Student: The target is indole-3-glycerol-phosphate synthase from an unclassified Sulfurovum, possibly just one domain: MKIFGHKWIPSASFYKINILEDIQRTPPNGILLFNSLKEDIEYIDYCLKNALLLAIEVEDITEAIFANALGIKYIFIESHNAKEIMSIAQHYLFDTQILVKIISIEEIESLAKIGVDGVVFSEAIKH

The starting binder is a nanobody: QVQLQESGGGLVQAGGSLRLSCAASGSGAIIFVMGWYRQAPGKLRELVAAISLRGRIRYADSVKGRFTISRDNAKNTVYLQMNSLKAEDTAVYYCNAAAVVGYDVGEYWGQGTQVTVSS

Predicted starting complex, target first:
């Protein structure tokens, strides 16, 4: 399981993308974080063609499947969806990694038992 | 939409080898998983092996170490190298693919190819 944004474990950071200029300001090893597959699809397509690392927030199984088929590296899901979405990811042998935003280290054990690919503290998300 | 064409089945002696191939065709499809299932008479269909676009692999425990799955993404073709074949490997082998076509997610199946292992 990957851990993002804890000072004991080196990790990349996620950079929120709201406008096109945000992409230019992202460090070379940063991960671009988009809010919506549907609304940002043209930017996402551009980034994928240029081999940039992407994450998107998804709300349902359909968005998760499309993100995987498109080759998006990470998706952020809510913890209450984690069990169902992990079952789908295992069934379809997802290459896309499933991440959950957390507030405290105490959330790690339950999410690890579900089998999510990683957890993200707020310190890893740059605005 | 997506059509799957299997080849390479047949009759082989126990301890022998076969190589199965499956070519996928279909315009506008993103085929994100390909693999093989098998069904022996009177049994449920079971997964044999699957491979993702980036080469993540899953094997059934019964074939691990004897079978090797590989994929040529440029040709949309999956291969199953079957070594050290046993009588219990006798089955119809089906190619399977999961794909996005337009706005739909679907699973597609080949017609199957017979593998018979004689003692």
């Amino acid at each position: 399981m990957k851990i993002f944004g804890h000072k004991w474990i080196p990790s990349a950071s996620f950079y929120k993308i709201n406008i096109l200029e945000d992409i230019q300001r992202t460090p070379p090893n940063g991960i671009l974080l988009f809010n919506s597959l549907k609304e940002d699809i043209e930017y996402i397509d551009y980034c994928l063609k240029n081999a940039l690392l992407l994450a998107i927030e998804v709300e349902d199984i359909t968005e998760a499947i499309f993100a995987n088929a498109l080759g998006i590296k990470y998706i952020f899901i809510e913890s209450h969806n984690a069990k169902e979405i992990m079952s789908i990811a295992q069934h379809y042998l997802f290459d896309t990694q499933i991440l959950v935003k957390i507030i405290s280290i105490e959330e790690i054990e339950s999410l690890a038992k579900i089998g999510v690919d990683g957890v993200v503290f707020s310190e890893a998300i740059k605005h | 939409q997506v059509q799957l064409q299997e080849s390479g089945g047949g009759l082989v002696q126990a301890g022998g080898s076969l190589r199965l191939s499956c070519a996928a065709s279909g315009s506008g499809a993103i085929i994100f998983v390909m693999g093989w299932y098998r069904q022996a008479p009177g049994k449920l269909r079971e997964l044999v092996a699957a491979i993702s676009l980036r080469g993540r692999i899953r094997y059934a425990d019964s074939v691990k170490g004897r079978f090797t799955i590989s994929r040529d993404n440029a040709k949309n073709t999956v291969y199953l190298q079957m070594n050290s074949l046993k009588a219990e490997d006798t089955a119809v082998y089906y190619c399977n693919a999961a794909a996005v076509v337009g706005y739909d997610v679907g699973e597609y199946w080949g017609q199957g190819t017979q593998v018979t292992v004689s003692s």

With each chain numbered sequentially, how does it sit?

Tutor: In CDR1, I30, F32 and V33 lie against a helical patch formed by the target's I65, A69 and Y92. In CDR2, S52, R54, R56 and R58 meet target Q90 and the L93–D95 loop. In CDR3, V100 and V105 cover target F66, while A98 and E107 reach target Y92. All structures and binding changes here are computed, not measured.

Student: What does F32K+L53I do to binding?

Tutor: It is predicted to weaken binding greatly, and no reliable pose emerges. F32 rests on target I65, A69 and Y92, a greasy surface that probably suits charged lysine poorly. L53 only grazes the target, though its share isn't isolated.

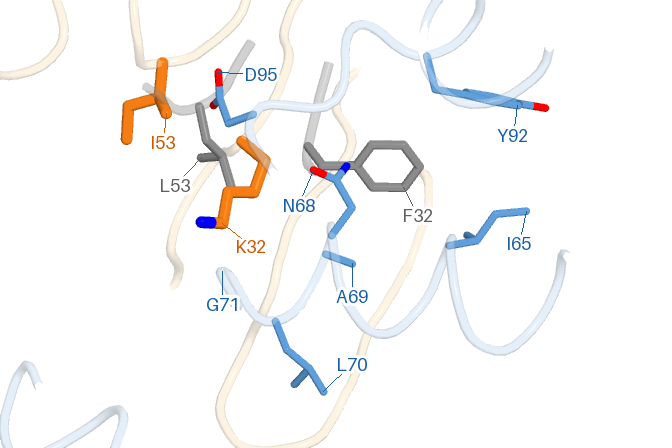
F32K+L53I near target I65, A69, Y92 and D95, with old side chains gray, new ones orange and target residues blue. Dashes in these pictures mark polar contacts in a single prediction; the discussion ignores those that don't recur across predictions.

Student: True or false: compared with the starting design, V33P+Y103R changes binding very little.

Tutor: False; predicted binding deteriorates sharply, leaving the pose uncertain. V33 touches target Y92, and proline may distort the backbone there. The other mutation puts a positive charge by target F66, which Y103 only brushes.

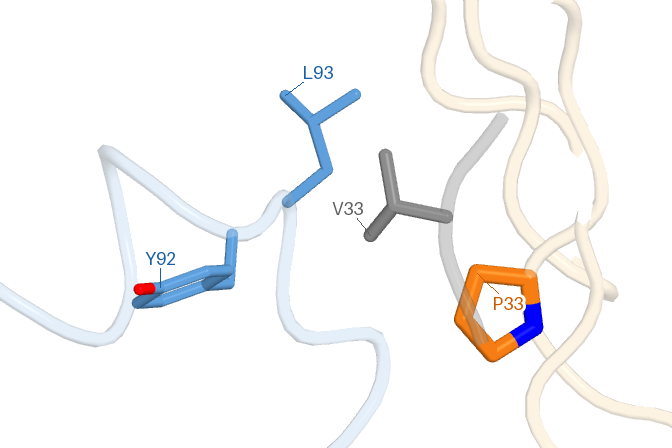
V33P beside target Y92 and L93.

Student: Say whether R56K+Y103D hurts or helps.

Tutor: It helps in the model, and becomes the incumbent. K56 keeps arginine's contact with target L93 and hydrogen bond to the F94 backbone; D103 still just skims target F66. Elsewhere, E107 gains a hydrogen bond to target Y92, and R54 no longer sits near the like-charged target K73. Those shifts may explain the gain.

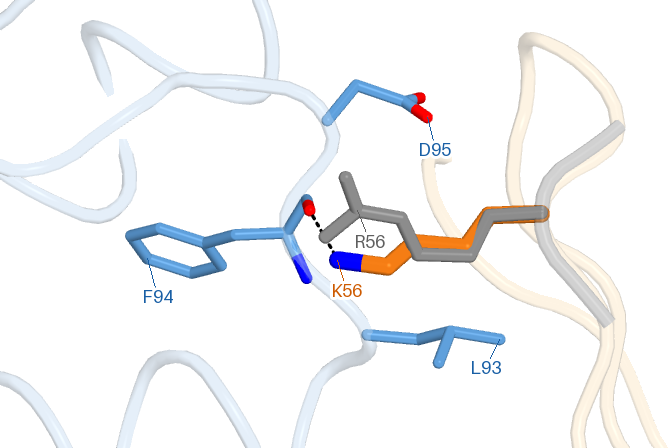
R56K beside target L93, F94 and D95.

Student: Is F32W+I51L a gain-of-affinity pair?

Tutor: No, predicted affinity falls steeply, with no trustworthy pose. Tryptophan may be too large for F32's place among target I65, A69 and Y92. I51 hardly meets target L93, but changing it could disturb CDR2.

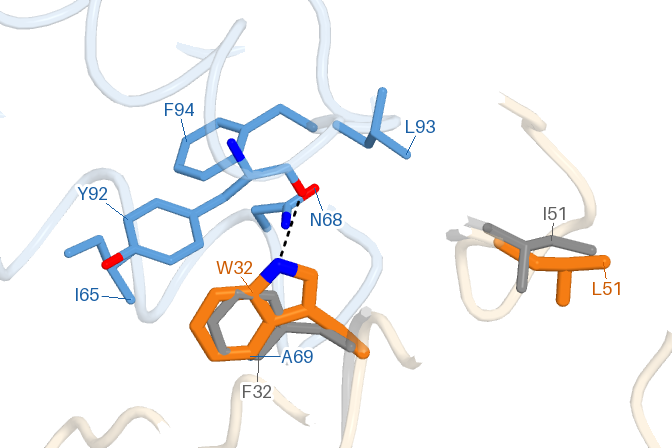
F32W+I51L near target I65, A69, Y92 and L93.

Student: Is V33L+V105I worth synthesizing for tighter binding?

Tutor: Yes, likely; predicted binding improves, making this the incumbent. L33 settles against target Y92 and L93, which valine by now only grazes. I105 keeps target I65 and F66 and adds T62. The extra nonpolar reach apparently outweighs the loss of S52's contact with target L93 and R54's with target G71.

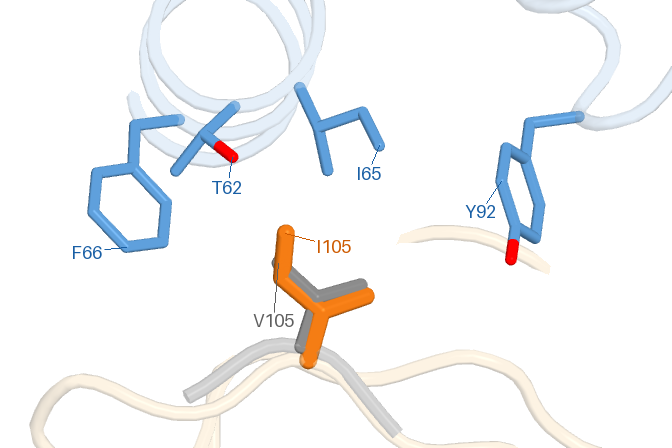
V105I beside target T62, I65 and F66.

Student: Sort V100F+D103F: stronger binder, weaker binder or no change.

Tutor: A much weaker binder, by prediction, without a dependable pose. V100 fits against target F66 and A69, and D103 is at the edge of F66. Two added rings may crowd that helix.

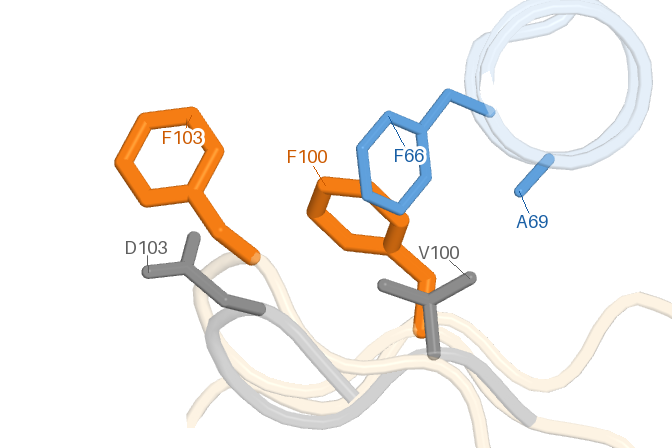
V100F+D103F near target F66 and A69.

Student: What does I51F+K56S do to binding?

Tutor: It weakens modelled binding considerably. F51 loses isoleucine's faint touch on target L93. S56 still meets L93, as S52 now does, but trades the target F94 backbone hydrogen bond for one to D95. That bond may matter, or the ring may unsettle CDR2.

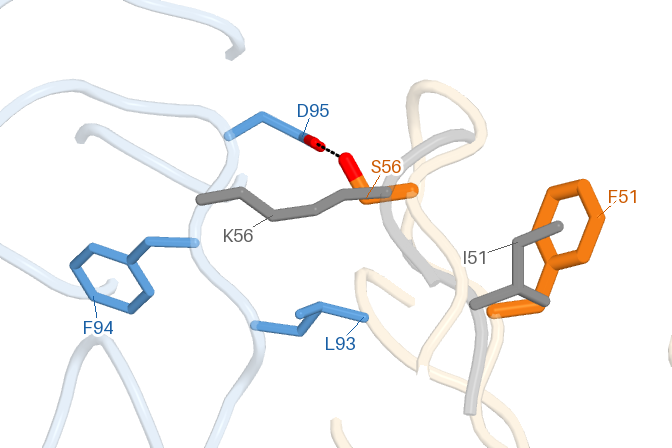
I51F+K56S near target L93, F94 and D95.

Student: True or false: against the incumbent, S52A+L53Y changes binding very little.

Tutor: False; computed binding deteriorates badly. Two hydrogen bonds to target D95 disappear, one from S52, whose hydroxyl alanine lacks, and one from the backbone at 53. A new salt bridge from R54 to D95 apparently cannot compensate.

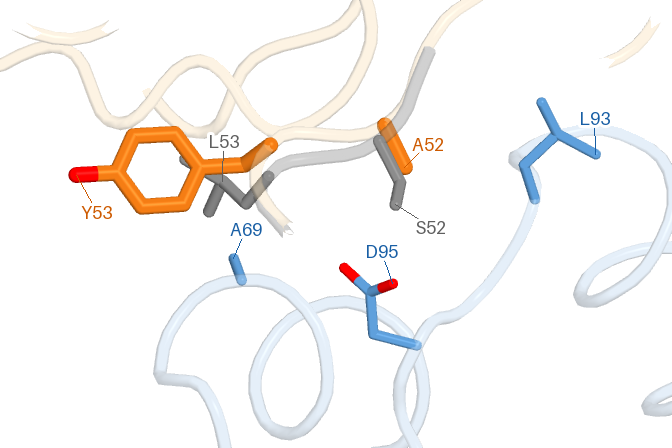
S52A+L53Y near target A69, L93 and D95.

Student: Does S52G+K56E hurt or help?

Tutor: It hurts heavily in the prediction, and the pose becomes unclear. Glycine removes the hydroxyl that bonds to target D95. Glutamate cannot donate lysine's hydrogen bond to the target F94 backbone, and D95 may repel it.

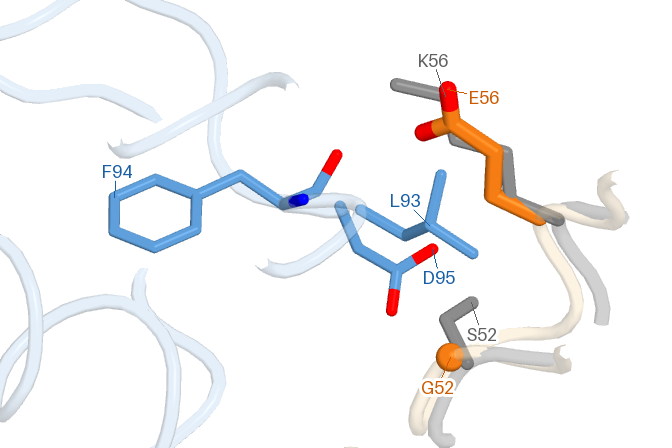
S52G+K56E near target L93, F94 and D95.

Student: Is F32Q+I105M a gain-of-affinity pair?

Tutor: No, expected affinity plunges, and no convincing pose remains. Polar glutamine replaces the ring on target I65, A69 and Y92, while flexible methionine replaces the branched chain on target T62, I65 and F66. Either could loosen the hydrophobic fit.

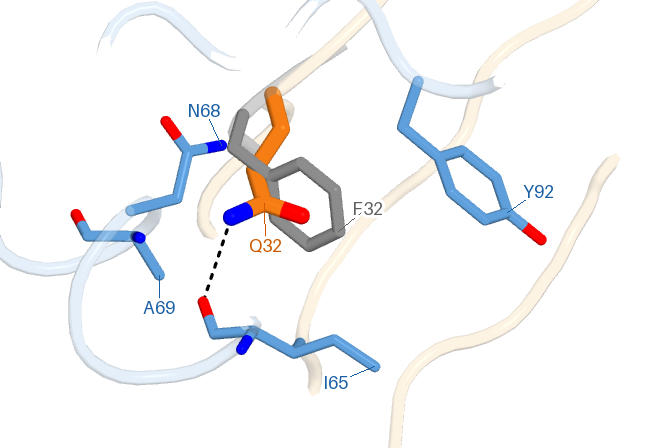
F32Q beside target I65, A69 and Y92.

Student: Is F32V+R54F worth synthesizing?

Tutor: No, it is predicted to bind far worse, with its placement unresolved. Valine is probably too short to span F32's patch, and phenylalanine is an unlikely partner for target D95, which R54 lies against.

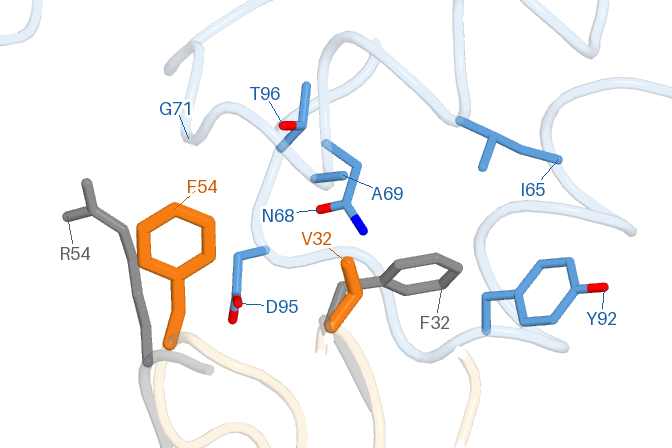
F32V+R54F, laid onto the earlier design's pose, near target I65, A69, Y92 and D95.

Student: Which bin does L33I+R54S go in?

Tutor: Weaker binder, by a wide predicted margin. Yet I33 still meets target Y92 and L93, and S54 keeps arginine's contacts with target D95 while adding a hydrogen bond. The contacts don't explain this loss.

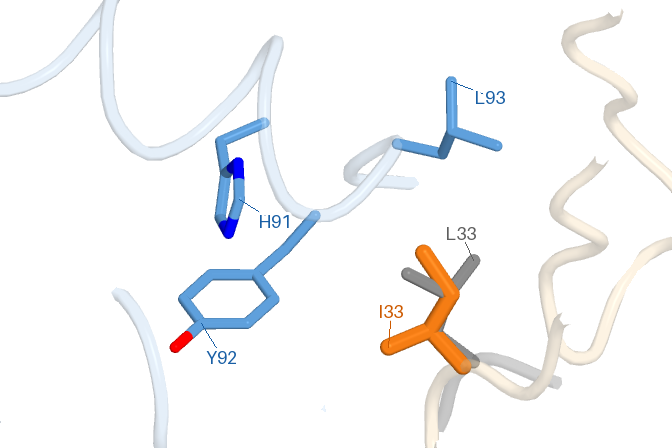
L33I beside target H91, Y92 and L93.

Student: What does A50S+E107Y do to binding?

Tutor: It sharply weakens predicted binding, and no credible pose is found. A50 scarcely reaches target L93, while E107 hydrogen-bonds to target Y92. Bulky tyrosine might disrupt that bond, though the serine could also contribute.

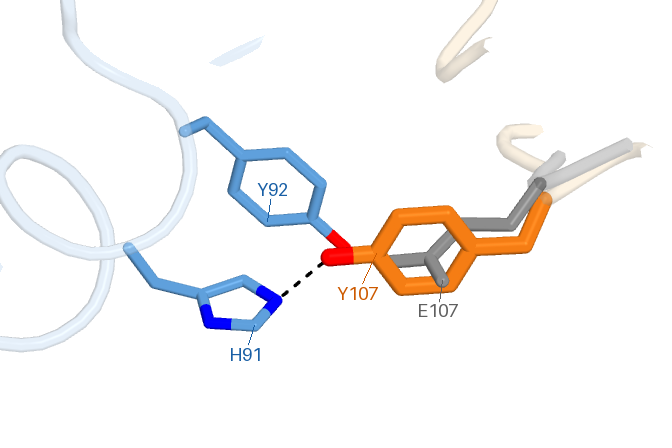
E107Y beside target H91 and Y92.

Student: True or false: L33R+I105V changes the incumbent's binding very little.

Tutor: False; modelled binding deteriorates. R33 keeps target Y92 and L93 and adds a hydrogen bond to the H91 backbone, and S52 regains target L93. But V105 gives up target T62. That loss, or the cost of burying a charge, may outweigh the gains.

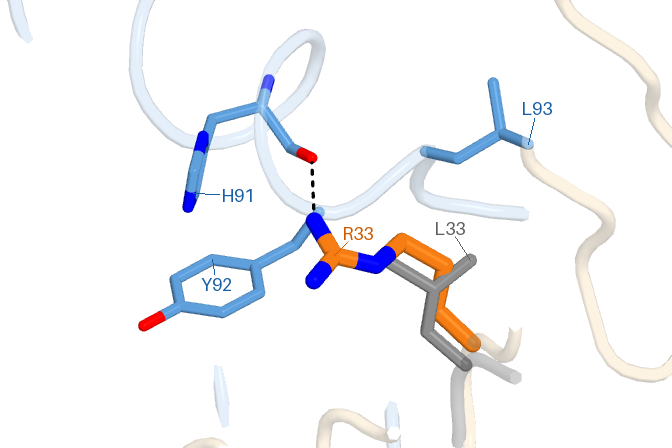
L33R beside target H91, Y92 and L93.

Student: Say whether G28D+L33Y hurts or helps.

Tutor: It helps, by prediction, and becomes the incumbent. Y33 covers target Y92 and L93 as leucine does, perhaps more broadly with its ring, and S52 recovers its contact with L93. Neither G28 nor D28 touches the target steadily, but an indirect contribution remains possible.

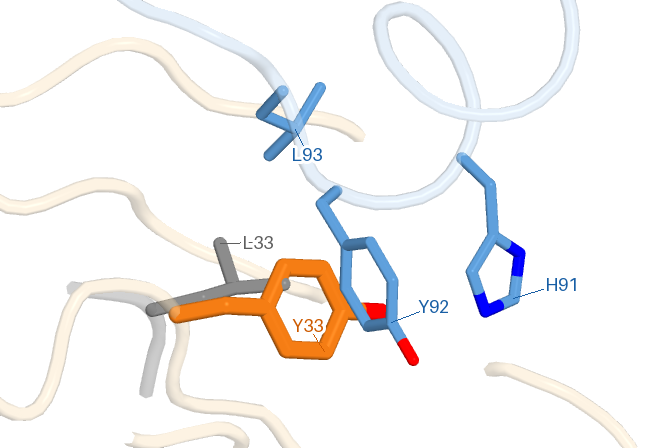
L33Y beside target H91, Y92 and L93.

Student: Is R58K+E107N a gain-of-affinity pair?

Tutor: No, it reduces computed affinity. K58 stays against target L93 but loses the hydrogen bond to the Q90 backbone, perhaps lacking arginine's reach. N107 bonds to target Y92, which E107 now only brushes, yet that seems insufficient.

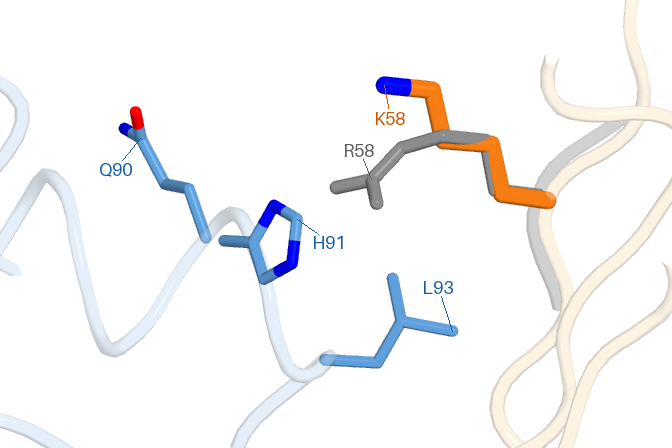
R58K beside target Q90, H91 and L93.

Student: Is I30W+R54K worth synthesizing?

Tutor: No, the model expects worse binding. I30 sits snugly on target A69, whereas W30 only skims A69 and L70. K54 preserves arginine's contacts with target D95, so suspicion falls on the tryptophan, without proof.

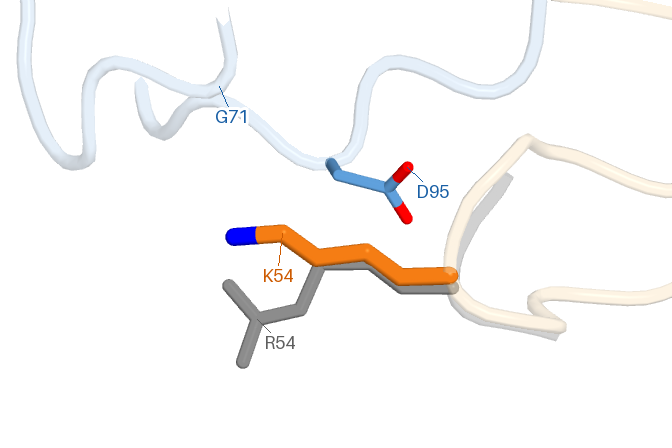
R54K beside target G71 and D95.

Student: And which bin for Y33L+A50Y?

Tutor: A far weaker binder, as predicted. L33 still meets target Y92 and L93, Y50 merely grazes target H91 and L93, and S52 loses L93. Leucine served in an earlier incumbent, so crowding by Y50 plausibly adds to the cost of undoing Y33.

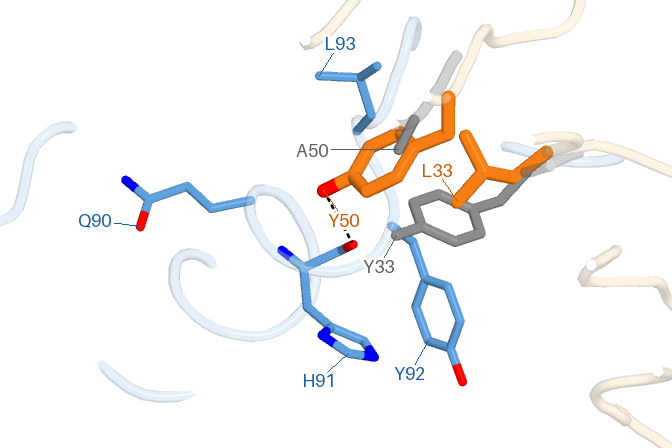
Y33L+A50Y near target H91, Y92 and L93.

Student: Which design is best overall?

Tutor: The one carrying G28D+V33Y+R56K+Y103D+V105I. Its interface is confidently modelled, and it is predicted to bind far better than the start: QVQLQESGGGLVQAGGSLRLSCAASGSDAIIFYMGWYRQAPGKLRELVAAISLRGKIRYADSVKGRFTISRDNAKNTVYLQMNSLKAEDTAVYYCNAAAVVGDDIGEYWGQGTQVTVSS

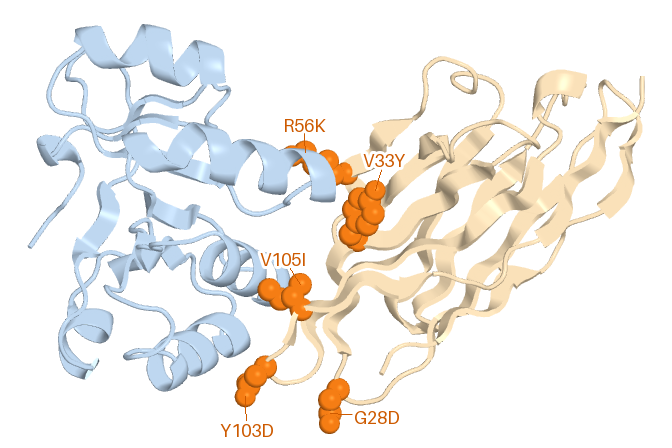
The final complex, target pale blue and binder pale orange, with side chains that differ from the start as orange spheres.

Student: So what does this target want?

Tutor: Every candidate pairs two mutations, so single-position lessons are inferences. On the target's helical patch, the predictions favor well-fitted hydrophobic side chains: I30 on A69, F32 across I65, A69 and Y92, V100 on F66 and A69, and I105 reaching T62. They also favor the binder's Y33 over target Y92 and L93, with small A98 against Y92.

Along target Q90 to D95, they favor hydrogen-bond donors: S52 for D95, K56 for the F94 backbone and R58 for the Q90 backbone, with R54 lying against D95.

They argue against replacing the binder's F32, removing the hydroxyl at 52, or putting proline at 33, an acid at 56 or large rings at 30, 50, 51 and 100. An added hydrogen bond does not guarantee better predicted binding, so preserve the close hydrophobic fit and the existing bonds first.